The surface this nanobody covers is mostly helical, a patch of aliphatic and aromatic side chains bordered by lysines, arginines and neighbouring loops. It belongs to a Ptta/En/Spm transposase from Anthemideae, and the sequence shown may be one domain of that protein.

Target: MARSTIERGSTSGSVCVREDESNAESSHARRRSNFINQAPCDQSKRKMITLDGGGFADADVSRVLTVILKNMFNGSWTTWKEVNETDRNELWVHFKHFFQWEVVSDVLVREVWEDSMKKRYPDIMSKARAESIKMAQLAGVQFDGSDFSLLKPYSPKWIESSYWEDMIDRVWNTAEWKTKSKSGRVKRRIG

Starting nanobody: QVQLVESGGGLVQPGGSLRLSCAASGFTEIDYLLLPMGWFRQAPGQGLEAVAAIDPFGRKTYYADSVKGRFTISRDNSKNTLYLQMNSLRAEDTAVYYCAAYEDYISTDPEDYDYWGQGTLVTVSS

Predicted starting complex, target first:
């Protein structure tokens, strides 16, 4: 069976350095071996996208946001607010590998991206819990929604098991969350 | 039409090196750039084993314990090509090696992978 340990790579990859932003980068220490900042961008491989009414016009963007988050998931992050600025910046850099834009500023696109991540995050977590429930049911575990600790052995493959257990203990298996989740399921969560 | 084509297999003596390549074609630019990819192998009499995997950005990697320190997975997204550098080869590395791609997350489970090459034989023998 697959190993739970996926090592962070130090292998070179594409790096984008925009001419307008070469000196605007934060002075915070970045992980200097990370491939994103060290290899040239191949702009012919990035899809041109546009904004529409405060969101992204291209239908593929939502899928890309999810794929990036899953492949970069590295914390006990039950909500978008829990993803700190350093980790958000790493996700953002990867977003810029797939897309390019004209006419609008990187700042505006970053703001729309932040809002899109925030809005999508509850659905991504809901699907992660549903995946876990399905795995538990296939293993013969009866889950009725009252004890999320039963889901601890059934982490989604893209979430490290230690993070999954902490997310359950800290948030989803609390009375506060369960009460809030029940009252909000008809209305949908505010993103 | 989506296609993965492996190359670089062959016969090599123990202790030798080989570099496998996997050329990806028929993907749209965005789909290729999203694809976690991996190398799997199947030795005679054994099931399919994950050898190495890499996320779309080359940041997260997986290596089977049996190849750690000897094999290096890498990708060149400008050429739509995945590589496996195999050093210090051993007889037990003899297998058919497959390139695979998945449209979601990095994984070591072959059942997650949607796209597969036809395989390239690596034989490590005196």
């Amino acid at each position: 069976m697959a190993r739970s340990t996926i090592e962070r790579g130090s292998t070179s990859g594409s790096v984008c350095v925009r001419e307008d932003e070469s000196n605007a980068e934060s002075s915070h220490a970045r992980r200097r071996s990370n491939f994103i900042n060290q290899a040239p961008c191949d702009q012919s491989k990035r899809k041109m996208i546009t904004l529409d009414g405060g969101g992204f016009a291209d239908a593929d963007v939502s899928r890309v946001l999810t794929v990036i988050l899953k492949n970069m998931f590295n914390g006990s992050w039950t909500t978008w607010k829990e993803v700190n600025e350093t980790d958000r910046n790493e996700l953002w850099v990867h977003f810029k590998h797939f897309f390019q834009w004209e006419v609008v500023s990187d700042v505006l696109v970053r703001e729309v991206w932040e809002d899109s991540m925030k809005k999508r995050y509850p659905d991504i977590m809901s699907k992660a819990r549903a995946e876990s429930i399905k795995m538990a049911q296939l293993a013969g575990v009866q889950f009725d929604g009252s004890d999320f600790s039963l889901l601890k052995p059934y982490s989604p493959k893209w979430i490290e098991s230690s993070y999954w257990e902490d997310m359950i203990d800290r948030v989803w298996n609390t009375a506060e969350w369960k009460t809030k989740s029940k009252s909000g399921r008809v209305k949908r969560r505010i993103g | 039409q989506v296609q993965l084509v492996e190359s670089g297999g062959g016969l090599v003596q123990p202790g030798g090196s080989l570099r496998l390549s996997c050329a990806a074609s028929g993907f749209t630019e965005i789909d290729y750039l999203l694809l976690p990819m991996g190398w799997f192998r199947q030795a005679p009499g054994q099931g399919l084993e994950a050898v190495a995997a890499i996320d779309p950005f080359g940041r997260k990697t997986y290596y089977a314990d049996s190849v750690k320190g000897r094999f290096t997975i890498s990708r060149d997204n400008s050429k739509n090509t995945l590589y496996l550098q195999m050093n210090s080869l051993r007889a037990e590395d003899t297998a058919v090696y497959y390139c695979a791609a998945y449209e979601d997350y990095i994984s070591t489970d072959p059942e997650d992978y949607d796209y597969w090459g036809q395989g390239t034989l690596v034989t490590v023998s005196s």

At the start, the binder's I30, L33 and L34 in CDR1 and F57 in CDR2 cover the hydrophobic patch around target V64, V67, I68 and F98. Binder D31 pairs with target R63, while aspartates in CDR3 pair with target K70 and K157. Every verdict on binding here, like every structure, is computed rather than measured.

## Mutant 1: positions 29 and 55

E29->Y with D55->N underperforms the start in silico. Originally, E29 in CDR1 rests against target K45, and D55 in CDR2 against target N71. The mutant cannot be placed reliably on the target, so its contacts offer no explanation.

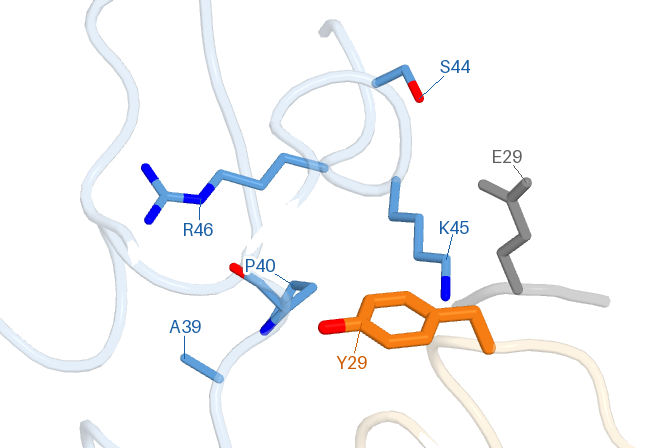
E29->Y near target P40, K45 and R46, with the old side chain gray, the new one orange and target residues blue. Throughout, dashed lines are the polar contacts of just the one model drawn; the discussion ignores those that don't recur across predictions.

## Mutant 2: positions 61 and 109

Predicted affinity is lower than the start's with T61->V and D109->E. T61 shares a backbone hydrogen bond with target E7, and D109 forms a salt bridge with target K157. Both replacements could in principle preserve these bonds, but the modelled pose is too uncertain to tell.

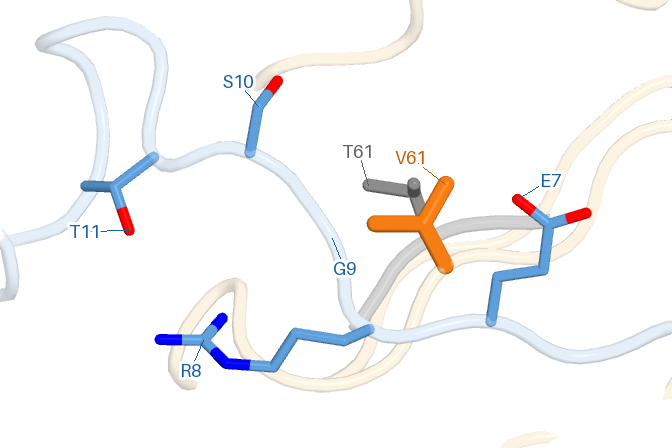
T61->V near target E7, R8 and G9.

## Mutant 3: positions 104 and 109

D104->E with D109->N is predicted to impair binding severely. These CDR3 aspartates pair with target K70 and K157, respectively. Lengthening one and neutralizing the other may disturb both salt bridges, though no dependable pose confirms this.

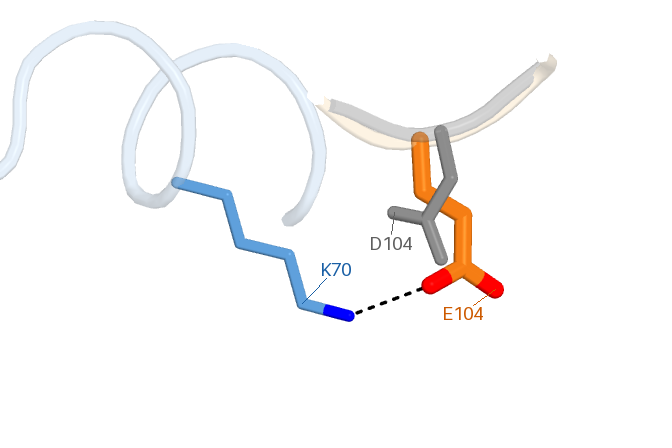
D104->E beside target K70.

## Mutant 4: positions 34 and 105

The calculation strongly disfavors L34->K with Y105->K. L34 lies on target V64, V67 and F98, and Y105 on target K70, K157 and W158. The mutant's placement is unresolved, but one lysine would plausibly bury a charge and the other face like charges.

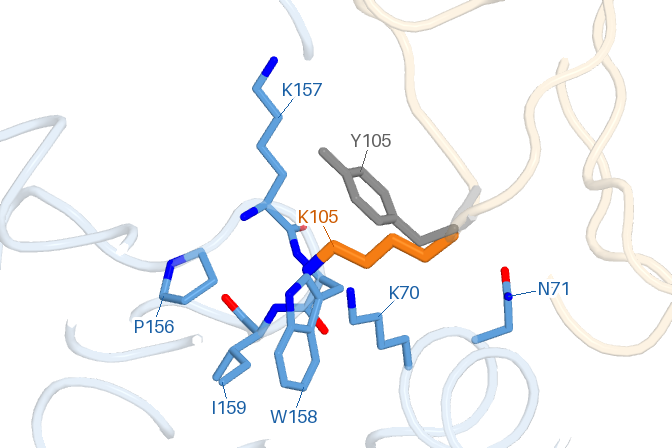
Y105->K, laid onto the earlier design's pose, near target K70, K157 and W158.

## Mutant 5: positions 29, 36 and 55

Together, E29->Y, P36->V and D55->N far outperform the start in silico, giving the best design so far. Y29 spreads over target P40, K45 and R46 and hydrogen-bonds to the backbone of target H97. N55 only grazes target N71. The binder shifts, bringing I30 against target K47, D60 and F98 while giving up contacts with target I6 and E7.

Only P36->V separates this design from mutant 1, so it makes the difference in this background. Since V36 has no persistent target contact, replacing the rigid proline may act indirectly, by letting CDR1 settle differently.

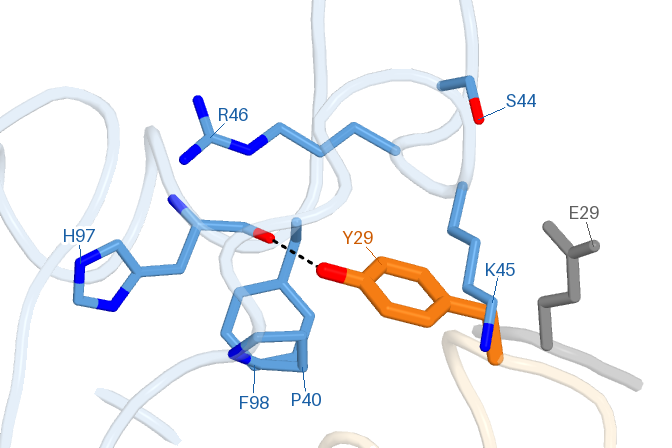
E29->Y among target P40, K45, R46 and H97.

## Mutant 6: positions 59 and 103

Adding R59->T and E103->Q is predicted to improve binding, and both are carried forward. R59 has no stable partner in the preceding design, whereas T59 meets target S33. At 103, a salt bridge to target R63 and packing on target V67 give way to a hydrogen bond with that arginine. The pose adjusts and F57 reaches target M72, so better packing may offset the lost charge pair.

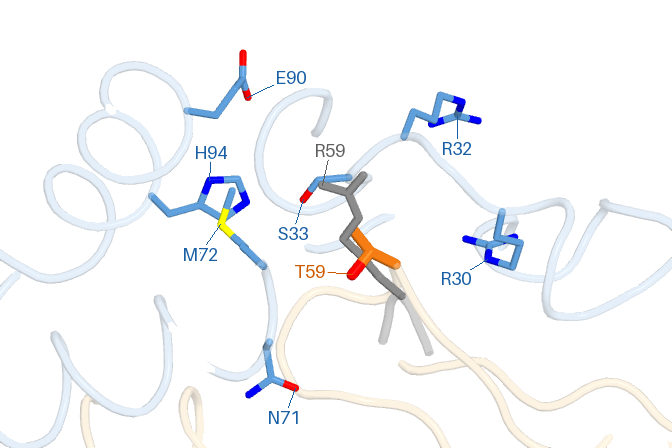
R59->T near target R30, R32 and S33.

## Mutant 7: positions 29 and 58

Y29->W with G58->N is predicted to be highly deleterious. W29 packs broadly but lacks the tyrosine's hydrogen bond to the backbone of target H97. N58 gains a bond to target Q38, while the binder moves and F57 leaves target M72. The missing hydroxyl or the loss of glycine's flexibility could be responsible.

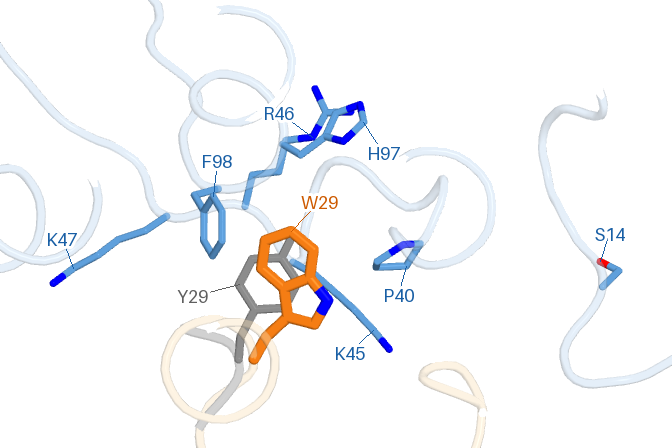
Y29->W among target P40, K45, H97 and F98.

## Mutant 8: positions 105 and 106

Y105->V with I106->L is favored by the calculation and becomes the best design so far. V105 keeps the tyrosine's contacts with target K157 and W158 and touches target K70 in place of N71. L106, like the isoleucine before it, only skims the target. A compact hydrophobic group may fit better between the lysine stems and the tryptophan, although neither replacement is tested alone.

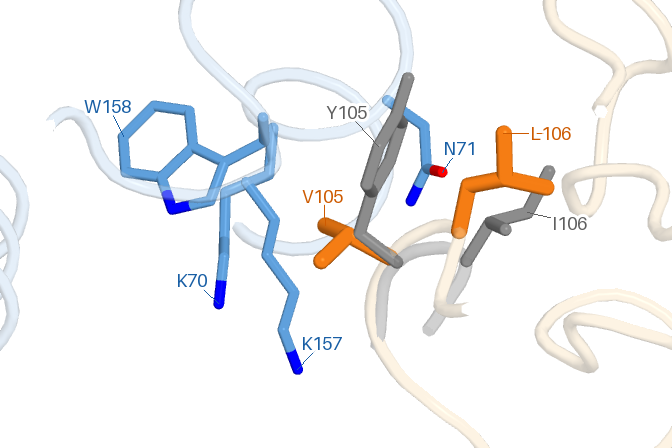
Y105->V and I106->L near target K70, N71, K157 and W158.

## Mutant 9: positions 33 and 105

With L33->F and V105->Q, predicted affinity is much lower. F33 keeps target F98 and adds target F35 and A39, but Q105 loses target K70 and F57 loses target M72. The added aromatic surface apparently does not compensate, and may itself crowd the patch.

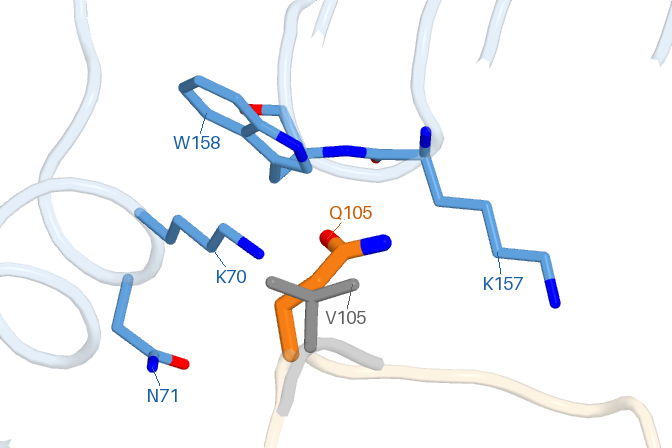
V105->Q near target K70, K157 and W158.

## Mutant 10: positions 60 and 105

K60->Y with V105->Y underperforms markedly in silico. Y60 trades the lysine's glancing contacts for packing on target R3 and N71. Y105 keeps the valine's partners, and D109 gains a salt bridge to target K157 as the pose changes. These contacts do not explain the decline.

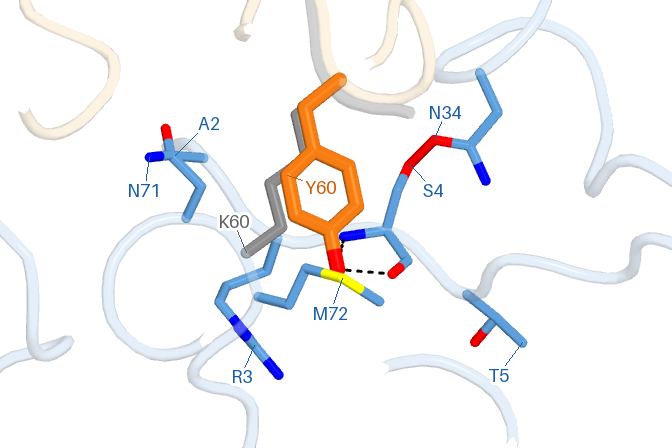
K60->Y near target R3 and N71, with the old binder laid onto the new pose.

## Mutant 11: positions 105 and 107

V105->L and S107->I together are predicted to impair binding greatly. L105 loses target K157, which I107 merely brushes. In the altered pose N55 bonds to target N71, but F57, Q103 and D112 lose their interactions with target M72, R63 and K157, respectively. Extra bulk in CDR3 may unseat distant parts of the interface.

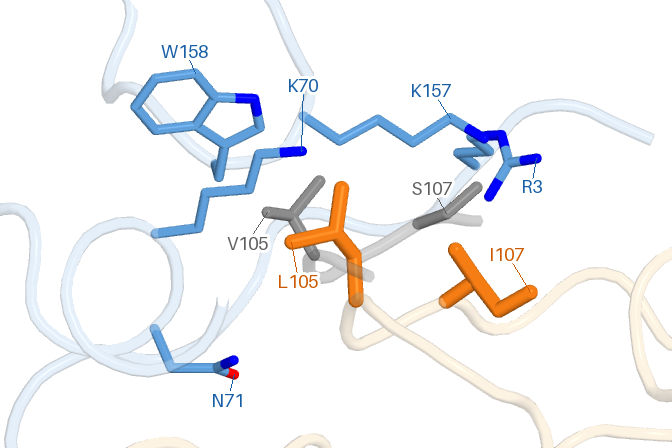
V105->L and S107->I near target K70, K157 and W158.

## Mutant 12: positions 103 and 105

The pair Q103->Y and V105->Y is heavily disfavored by the calculation. Y103 gives up the hydrogen bond to target R63, and Y105 retains target K157 and W158 but not K70. The rings seem to fit less well than the smaller side chains they replace.

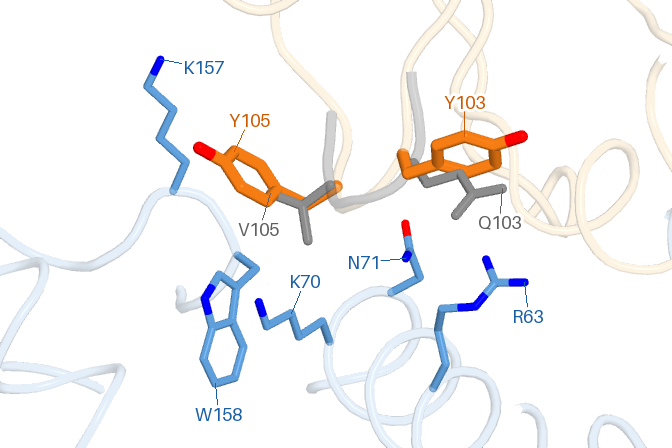
Q103->Y and V105->Y near target R63, K70, K157 and W158.

## Mutant 13: positions 57, 58 and 105

Predicted affinity falls sharply with F57->L, G58->V and V105->Q. The binder repositions, with L57 still on the hydrophobic patch but no longer reaching target F35 or N71. V58 meets target Q38, while Q105 holds only target W158. Thinner packing in both CDR2 and CDR3 is a likely cause.

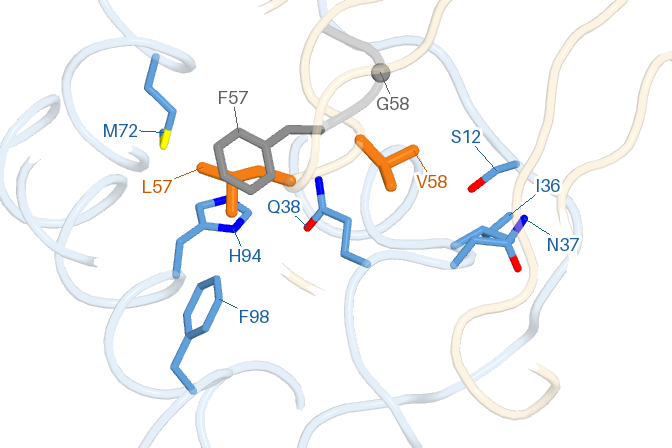
F57->L and G58->V near target Q38, M72, H94 and F98.

## Mutant 14: positions 30 and 57

I30->V with F57->M is predicted to be about neutral, so mutant 8 remains the best design so far. V30 keeps target K47 and D60 but loses F98 and F99. In a shifted pose, M57 retains target I68, N71, M72 and H94, exchanging F35 and F98 for V67. Flexible methionine may fill much of the ring's space.

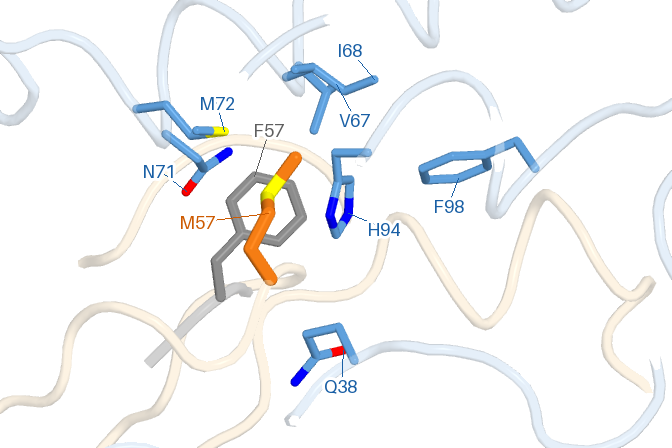
F57->M among target V67, I68, M72 and H94.

## Mutant 15: positions 30 and 104

Combining I30->N with D104->G is predicted to be very deleterious. N30 bonds to the backbone of target F98 but abandons target K47, D60 and F99. G104 keeps the backbone bond to target N71 without the salt bridge to target K70, and L34 loses target R63. The new hydrogen bond appears a poor exchange for packing and charge pairing.

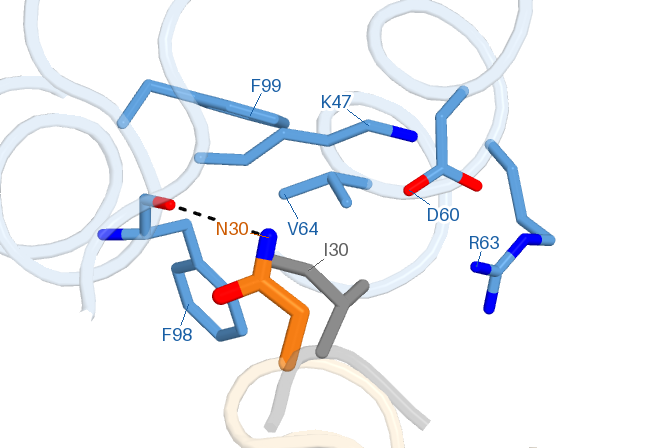
I30->N near target K47, D60, F98 and F99.

## Mutant 16: positions 33 and 104

In silico, L33->D with D104->W underperforms by a wide margin. D33 bonds to target H97 but sets a charge against target F98. W104 lies on target T66 and V67 and forfeits the salt bridge to target K70, while L34 slips off target R63 as the binder moves. Both replacements plausibly mismatch the local chemistry.

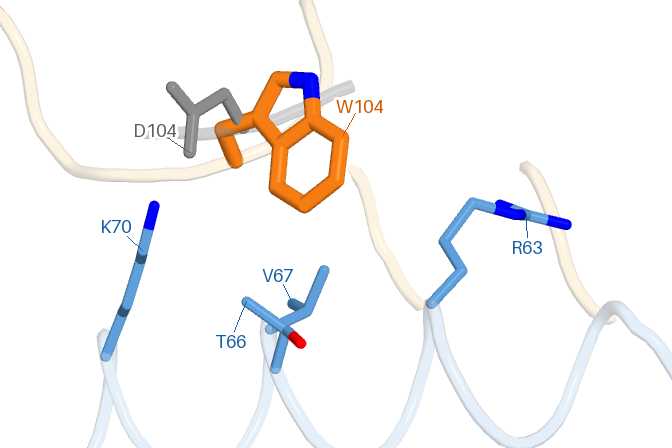
D104->W near target T66, V67 and K70.

## Mutant 17: positions 103, 105 and 107

Q103->E, V105->P and S107->T give far lower predicted affinity. E103 forms a salt bridge with target R63, and T107 bonds to target K157. However, the pose moves, P105 loses target K157, and D104 loses its backbone bond to target N71. Proline may distort this stretch of CDR3.

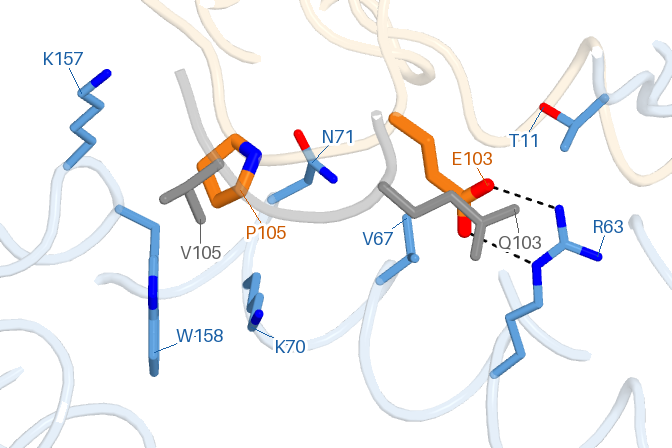
V105->P and Q103->E near target R63, K70, N71 and W158.

## Mutant 18: positions 33, 56 and 105

The calculation strongly disfavors the combination of L33->M, P56->A and V105->Y. M33 extends to target F35, A39 and P40, Y105 keeps the valine's partners, and D109 pairs with target K157. A56 has only faint contact with target N71, where proline packed. Losing that ring may loosen CDR2, but the contacts hardly account for so large a drop.

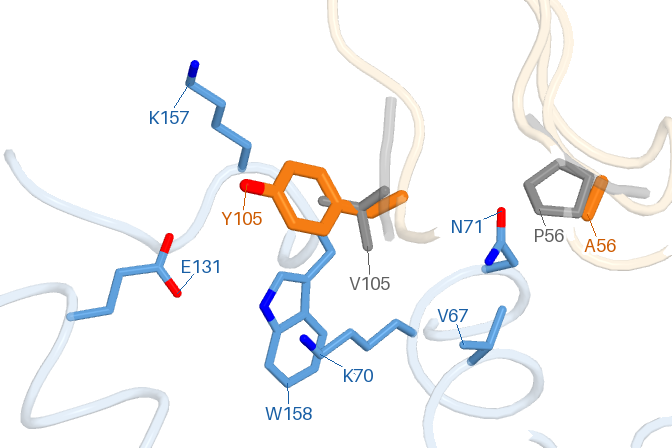
V105->Y and P56->A near target K70, N71, K157 and W158.

## The design and its target

Mutant 8 is the best overall, with a confidently modelled interface and much higher predicted affinity than the start. It carries E29->Y, P36->V, D55->N, R59->T, E103->Q, Y105->V and I106->L.

Final nanobody: QVQLVESGGGLVQPGGSLRLSCAASGFTYIDYLLLVMGWFRQAPGQGLEAVAAINPFGTKTYYADSVKGRFTISRDNSKNTLYLQMNSLRAEDTAVYYCAAYQDVLSTDPEDYDYWGQGTLVTVSS

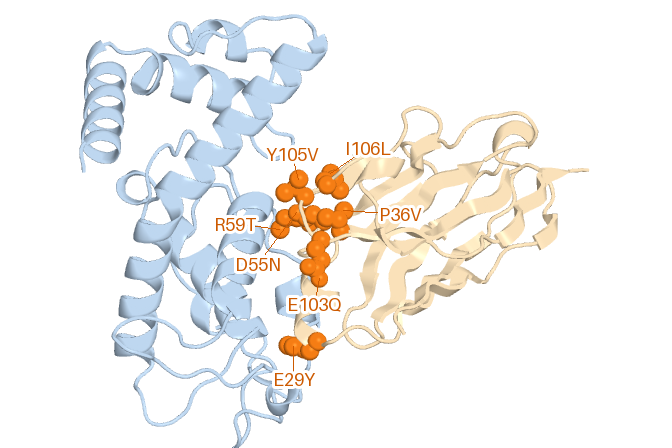
The final complex, with the target pale blue, the binder pale orange and side chains that differ from the start as orange spheres.

The predictions favor a binder that covers target V64, V67, I68, M72 and F98 with hydrophobic side chains: I30, L33, L34 and F57, with V30 and M57 tolerated as a pair. They also favor tyrosine at 29, bonded to the backbone of target H97, when accompanied by valine rather than proline at 36. Around the patch, binder D31, D104 and D112 supply negative charges for target R63, K70 and K157, while neutral glutamine suffices at 103. Compact V105, alongside L106, suits the surface formed by target K70, K157 and W158.

The calculation disfavors mutants that put charge at binder positions 33 or 34, replace D104, G58 or P56, or exchange V105 for a larger residue or proline. Each of these changes comes with others, so the warnings apply most firmly to the combinations tried. Added contacts alone do not raise predicted affinity here, particularly when existing packing or hydrogen bonds are lost in exchange.